A 69-residue minibinder against a DUF4304 domain-containing protein

The target is a DUF4304 domain-containing protein from Eubacteriales, and the sequence shown may be one domain of it.

Target sequence: MENIFKDIMESVYAELKPLGYKKDGQNFRLFQEDGLCKIINFQRDRWNTKESIAFTMNTGIYFEKDVSIQNKKFKEYECLIRNRLLSDKWWHIDADADCDAVKEDVVGSLDLVQEYFNEFKSREETIKRILNNEAQQYSDTIVMKYDTAKMLADMGYEREVYDRIKDTDPKYKFLFELAEELRSRV

Starting binder design: KKITITIVDKGTDEDGESTYRLELSDGTVVEVRVPAYDPKALLEVVERVEAAILAADPSAEVEITLRRV

A model of the two together, with the target as the first chain:
């Protein structure tokens, strides 16, 4: 089954390579000149065997910390915007699976990914979408909310981040303290 | 009356699954695993723990902090 999985990844790459993606195993990264990066990650089930592989597709939007330095190995879980577009969809390959049909289904799902990624055309526009709550639903853990706010403030959007988090319930001390810190500077 | 829920961020594994531990100031510990596709799972557990605290003592003040390992 490992050879079949690798063949599926090669078929994914055949579709993505003309669009400028770089392949790294089951990760496919697109690096834009403005430091906005995109990743398609195929996650294998932790309980897979040599005879049975299940996998799903994750997407991520990554912001280079320094626009002049490309992080060629960034991970999907390091992305501030993370999304599993197909929710509960897991592809299965085993001795009984129609592997050509699975491959066609995987490759066919890439159109949905490209449509989704077209919502995030540039670094600047993506930051504006986050600040306007147009992308936050994709990065919605309380810890990710803090990390997004902290990163955007460090990038110089202190007033906009403050406006977004200023009404944080004081019980969320880490967010509330960030808001208070920003208030003193804006 | 002040009860602190510390979210201990234990990091993210290679499969994109994050593990958190909620440590309450009374010594209670709750382990939480957040799958990559369920962005609200951590908040829901935190809110459930807070509700349980307030059910036991309605006058409690709950504070939520973050620590990274």

Every structure and effect described here was computed from modelled interfaces, and none was measured by experiment.

The first variant, L43Y/E50I, changed two residues on helix 1 of the binder. With both engineered in, the target was predicted to find the binder a much looser partner than the starting design, which stayed the current lead. Leu43 had packed against the target's Tyr172, while Glu50 had both packed against Lys171 and formed a salt bridge with it. The variant gave no reliable picture of its new contacts. One likely reason for the loss is that isoleucine, being uncharged, could not keep the salt bridge, but the share owed to each mutation is unknown.

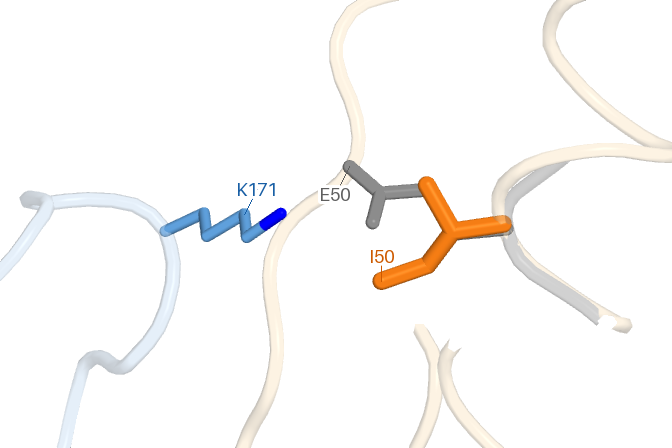
E50I, with the old side chain in gray, the new one in orange and the target's Lys171 in blue, laid onto the earlier pose. Each close-up shows one of several predicted models, with close polar atoms joined by dashes; only those that persist from model to model count as bonds in the text.

Variant E47L placed a leucine on the same helix. Scored against the target, it showed a large predicted loss in affinity, and the starting design remained the current lead. Glu47 had made only marginal contact with the target's Tyr172, and the leucine could not be placed with confidence. So slight a contact does not explain so large a drop. The useful warning is that a residue at the edge of an interface is not necessarily free to change.

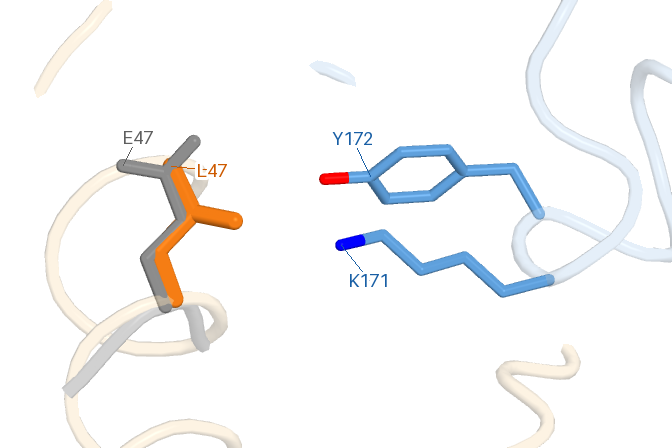
E47L laid onto the earlier pose, with the target's Lys171 and Tyr172.

Next came R33V/L42I, which paired a change on strand 3 with one on helix 1. This variant was predicted to show weaker binding than the current lead, which was kept. Arg33 had sat close to the target's Arg46, two positive charges facing each other, and Leu42 had only grazed Ile142 and Val143. Removing the like charge looks sensible on paper, yet the pair was still predicted to do worse. With no dependable view of the new contacts and two mutations made together, the cause stayed open.

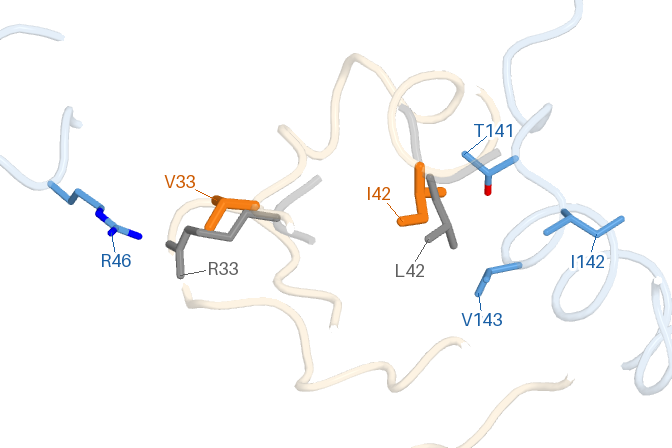
R33V and L42I, with the target's Arg46, Thr141, Ile142 and Val143.

Variant E14Y/P39H altered two loop residues of the binder. It seemed, when placed in the current lead, unfavorable to binding by prediction, so neither mutation was carried forward. Glu14 had lain at the margin of the target's Tyr77, and Pro39 had packed against Asp140. Neither replacement had a trustworthy placement. Histidine is larger and more polar than proline and may have suited that spot less well, but the contacts do not separate its effect from that of the tyrosine.

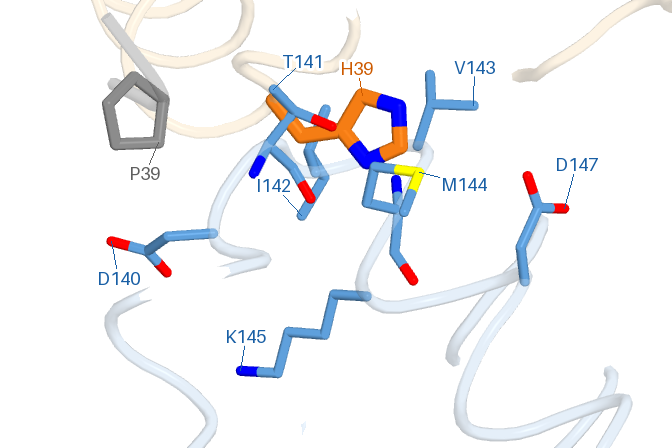
P39H laid onto the earlier pose, near the target's Asp140, Thr141, Met144 and neighboring residues.

Variant D13M/I64F then changed one residue on strand 1 and one on strand 4. Its annotation was affinity-neutral: predicted binding was about the same, and the current lead was left as it was. Asp13 had formed a salt bridge with the target's Arg46; Met13 packed against Tyr77 instead, while the binder's Thr12 lost its own contact there. Phe64 kept what Ile64 had, namely backbone hydrogen bonds with Lys171 and Lys173 and packing against Lys171 and Tyr172. The lost salt bridge and the new nonpolar contact may roughly have offset each other.

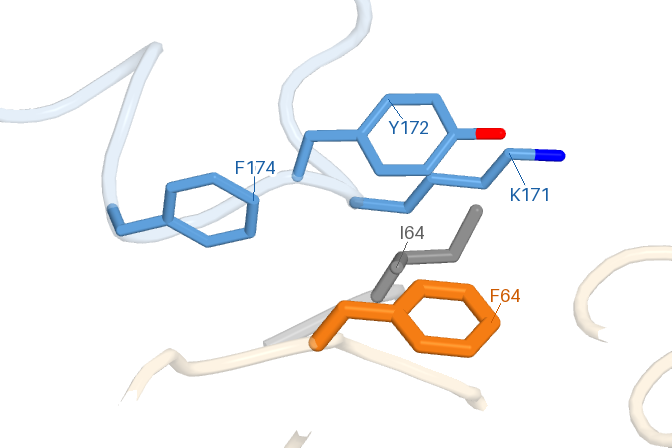
I64F, with the target's Lys171, Tyr172 and Phe174.

Variant Y37W/T65D combined a loop mutation with one on strand 4. With both in the binder, the target was predicted to find it a tighter partner, and this variant became the current lead. Tyr37 had packed only against the target's Arg84, whereas Trp37 reached Asn58, Glu76, Arg82, Asn83 and Arg84. Thr65 had packed against Lys173; Asp65 kept that packing and added a salt bridge, although it also lay near the like-charged Glu177. The binder shifted on the target, giving up Asp13's salt bridge with Arg46 and Asp15's hydrogen bond to Gln43, while Ala36 came to pack against Tyr77. The broad aromatic surface of tryptophan and the new charge pairing probably both helped, but they were not tested apart.

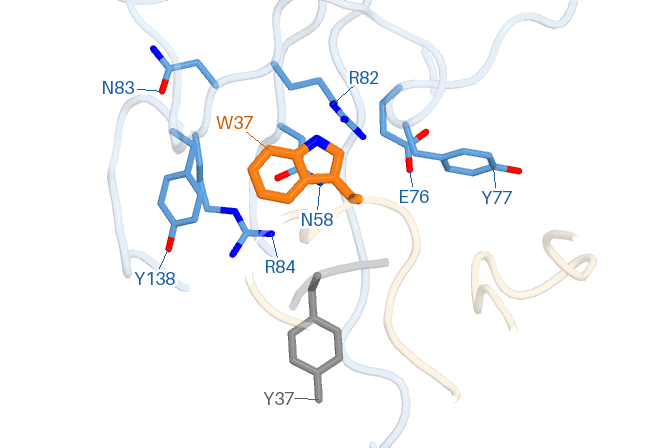
Y37W, with the old binder laid onto the new pose, beside the target's Asn58, Glu76, Arg82 and Arg84.

Variant A36L enlarged the loop residue just before Trp37. Scored against the target, it showed a predicted loss in affinity, and the current lead kept its alanine. Ala36 had packed against the target's Tyr77; Leu36 packed against Arg82 instead. The pose moved, and Trp37 lost its contacts with Asn58, Glu76 and Arg82, though the binder's Tyr20 gained packing against Val143. The likeliest reading is that the larger side chain did not fit where alanine had.

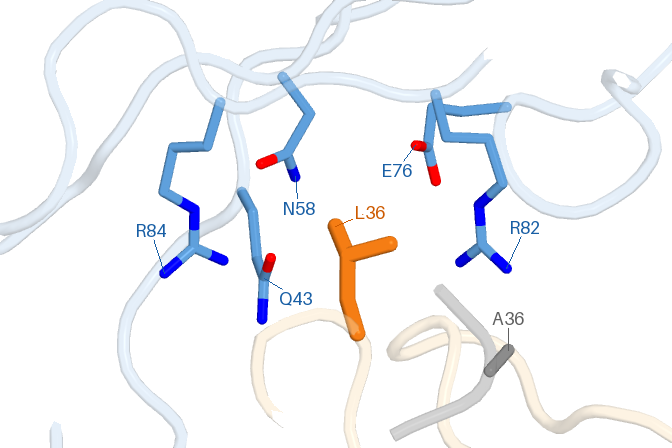
A36L, with the old binder laid onto the new pose, near the target's Asn58, Glu76, Arg82 and Arg84.

Variant L66I exchanged one nonpolar residue for another on strand 4. It was predicted to show far weaker binding than the current lead, which did not change. Leu66 had packed against the target's Tyr146 and Phe174, a nonpolar side chain on two aromatic ones. Isoleucine is almost the same size and just as nonpolar, so the loss probably came down to shape, though the variant's own contacts could not be modelled reliably.

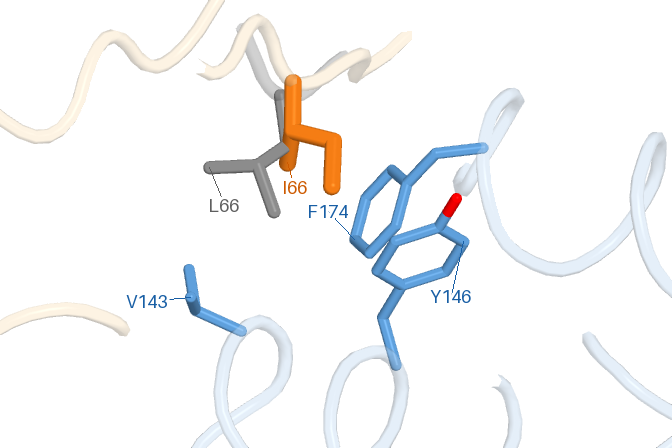
L66I, with the target's Val143, Tyr146 and Phe174.

Variant D13Q/E17K changed strands 1 and 2, removing one negative charge and reversing another. Placed in the current lead, it seemed strongly unfavorable to binding by prediction, and it was set aside. Residue 13 barely reached the target's Tyr77 either before or after. Glu17, by contrast, had formed a salt bridge with Arg46, and Lys17 put a positive charge beside that arginine instead. That repulsion is the likeliest cause, even though D13Q was present too. Trp37 also lost its contacts with Asn58, Glu76 and Arg82.

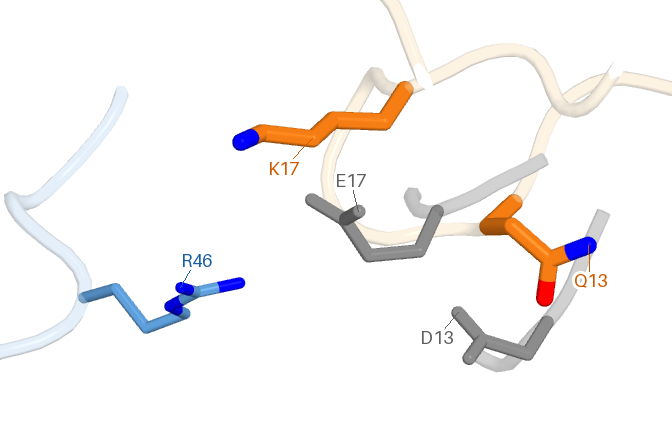
D13Q and E17K, with the target's Arg46.

Variant L43M returned to helix 1 with a single mutation. Its annotation was affinity-enhancing: binding was predicted to improve, and methionine was carried forward in the new current lead. Leu43 had packed against the target's Thr141 and Ile142, and Met43 packed against Ile142 and Val143. Trp37 lost Asn58, Glu76 and Arg82 but gained Gln43, and Pro39 picked up Tyr138 and Ser139. Methionine's long, flexible, nonpolar side chain probably suited the two nonpolar residues. Since Trp37 lost the same three contacts here as in D13Q/E17K, losing them does not by itself spoil a design.

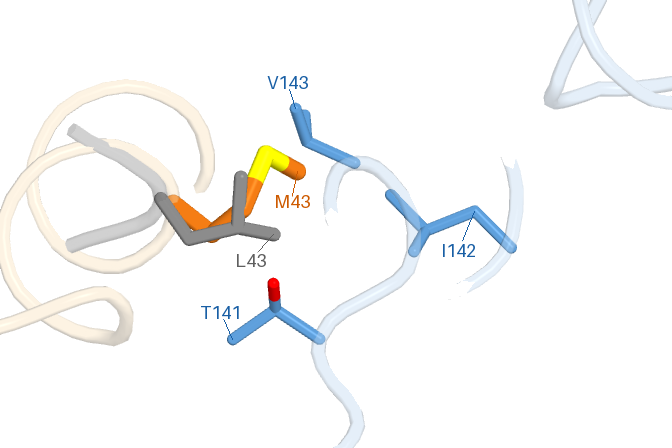
L43M, with the target's Thr141, Ile142 and Val143.

Variant T12S/A36S put serine on strand 1 and in the loop. With both engineered in, the target was predicted to find the binder a much looser partner, and the current lead stood. Thr12 had packed against the target's Tyr77; Ser12 instead formed hydrogen bonds with Gln43 and Arg84. Ala36 had also packed against Tyr77, with its backbone hydrogen-bonded to Arg82, whereas Ser36 only skirted Arg84. Met43 lost Val143 as well. The new hydrogen bonds apparently did not make up for the packing lost on Tyr77, though the two serines cannot be judged separately.

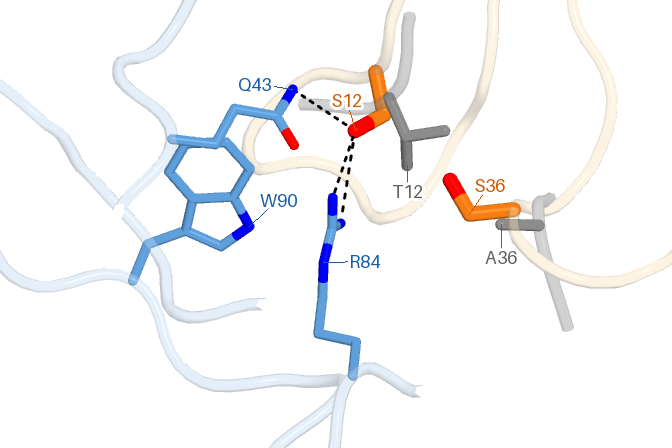
T12S and A36S, with the old binder laid onto the new pose, near the target's Gln43 and Arg84.

Variant E17Y/L66S changed a charged residue on strand 2 and a nonpolar one on strand 4. Scored against the target, it showed a large predicted loss in affinity, and the current lead was retained. Glu17 had held its salt bridge with the target's Arg46, and Leu66 had packed against Tyr146 and Phe174. Tyrosine carries no negative charge to pair with Arg46, and serine is small and polar beside two aromatic residues, so either mutation could plausibly have done harm. The new contacts could not be assigned with confidence.

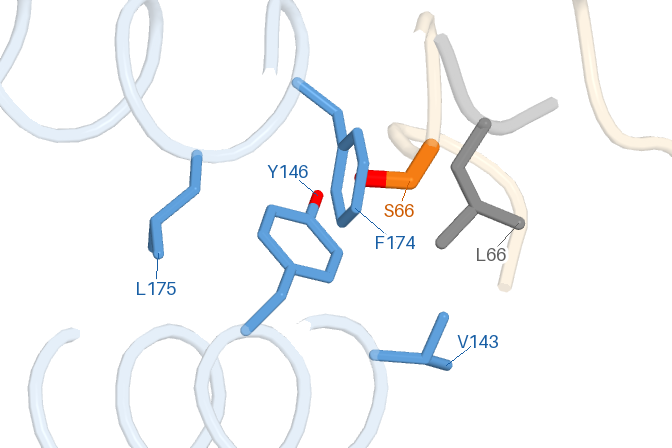
L66S laid onto the earlier pose, with the target's Val143, Tyr146, Phe174 and Leu175.

Variant P39F/L66M brought larger or longer nonpolar side chains to the loop and strand 4. It was predicted to show weaker binding than the current lead, which again was kept. Pro39 had packed against the target's Tyr138, Ser139 and Met144; Phe39 packed against Thr141, Val143 and Met144. Met66 kept Phe174 but exchanged Tyr146 for Val143. Asp65 even regained a salt bridge with Lys173. The contacts were rearranged more than lost, so they do not clearly explain the result.

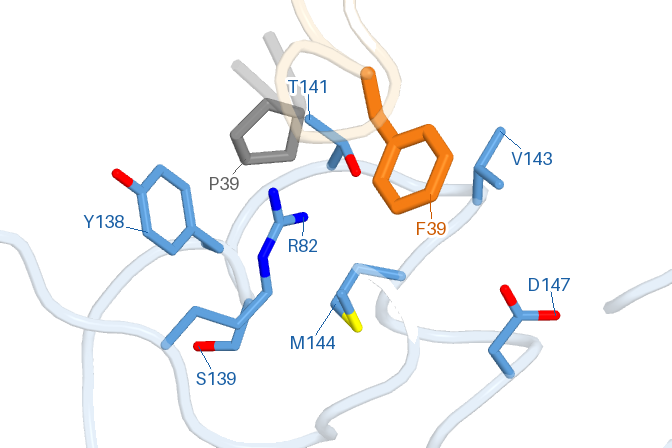
P39F, with the target's Tyr138, Ser139, Thr141, Val143 and Met144.

Variant D13G removed the side chain at position 13 on strand 1. It seemed, when placed in the current lead, inconsequential for binding by prediction, and the aspartate was left in place. Both Asp13 and Gly13 lay only at the fringe of the target's Tyr77, which probably explains why so little changed.

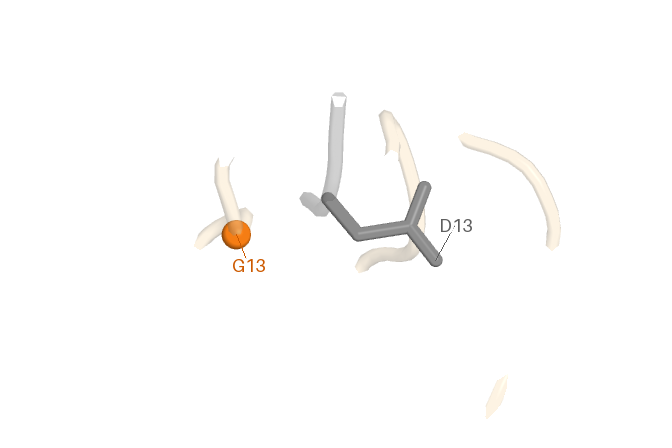
D13G, with no target residue close enough to be drawn.

Variant W37G/K40Q altered the loop and the start of the interface on helix 1. Its annotation was strongly affinity-reducing, again a prediction, and the current lead remained in place. Trp37 had packed against the target's Gln43, Arg84 and Tyr138, while Gly37 offered only a backbone hydrogen bond to Arg82. Lys40 had packed against Ser139 and Thr141, which Gln40 scarcely touched. The pose shifted, and Pro39 lost Tyr138 and Ser139. Losing the large aromatic surface probably mattered, but K40Q may have contributed.

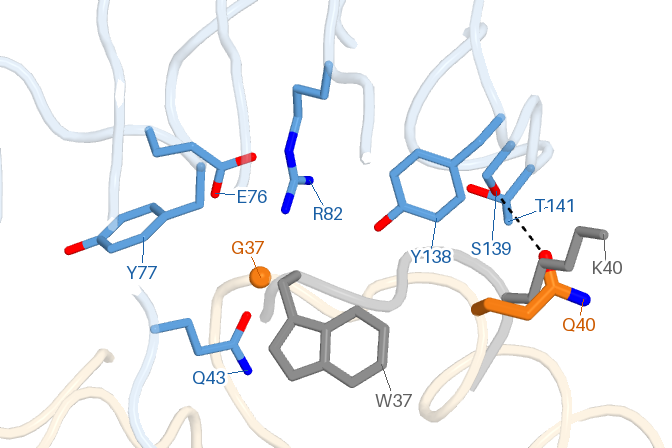
W37G and K40Q, with the target's Gln43, Arg82, Tyr138, Ser139 and Thr141.

The best design overall was therefore the starting binder carrying Y37W, T65D and L43M, and its binding was predicted to be far better than that of the start.

Final design: KKITITIVDKGTDEDGESTYRLELSDGTVVEVRVPAWDPKALMEVVERVEAAILAADPSAEVEIDLRRV

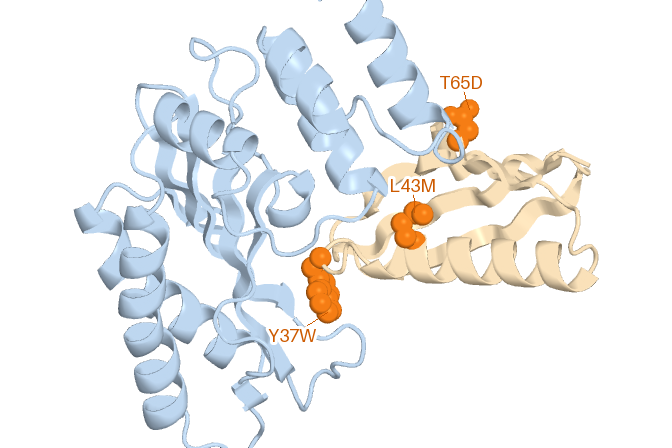
The whole final complex, with the target in pale blue, the binder in pale orange and the side chains that differ from the start as orange spheres.

For the next binder to this target, the predictions favored nonpolar side chains of the right shape in the middle of the interface. Leucine at position 66 faced Tyr146 and Phe174, and even isoleucine was a poor substitute. Methionine at 43 suited Ile142 and Val143 better than leucine did. Tryptophan at 37 was favored alongside T65D, and its replacement by glycine, alongside K40Q, was not. Position 36 favored alanine: leucine did worse there, and serine did too, though in company with T12S. Proline at 39 looked worth keeping, with the caution that both of its replacements were tested in pairs.

Around that center, charge should complement the target. The predictions favored glutamate at 17 facing Arg46, glutamate at 50 facing Lys171, acidic residues at 63 and 65 near Lys173, and arginine at 68 facing Asp147. Positions 63 and 68 were never varied, so their value is inferred from contacts alone. Position 64 pairs through its backbone and appeared to tolerate phenylalanine. Position 13 was forgiving, and glutamate at 47 was best left alone for reasons the contacts do not show. What to avoid, as far as the predictions go, is a positive charge at position 17 beside Arg46, a small polar residue against Tyr146 and Phe174, and extra bulk at position 36.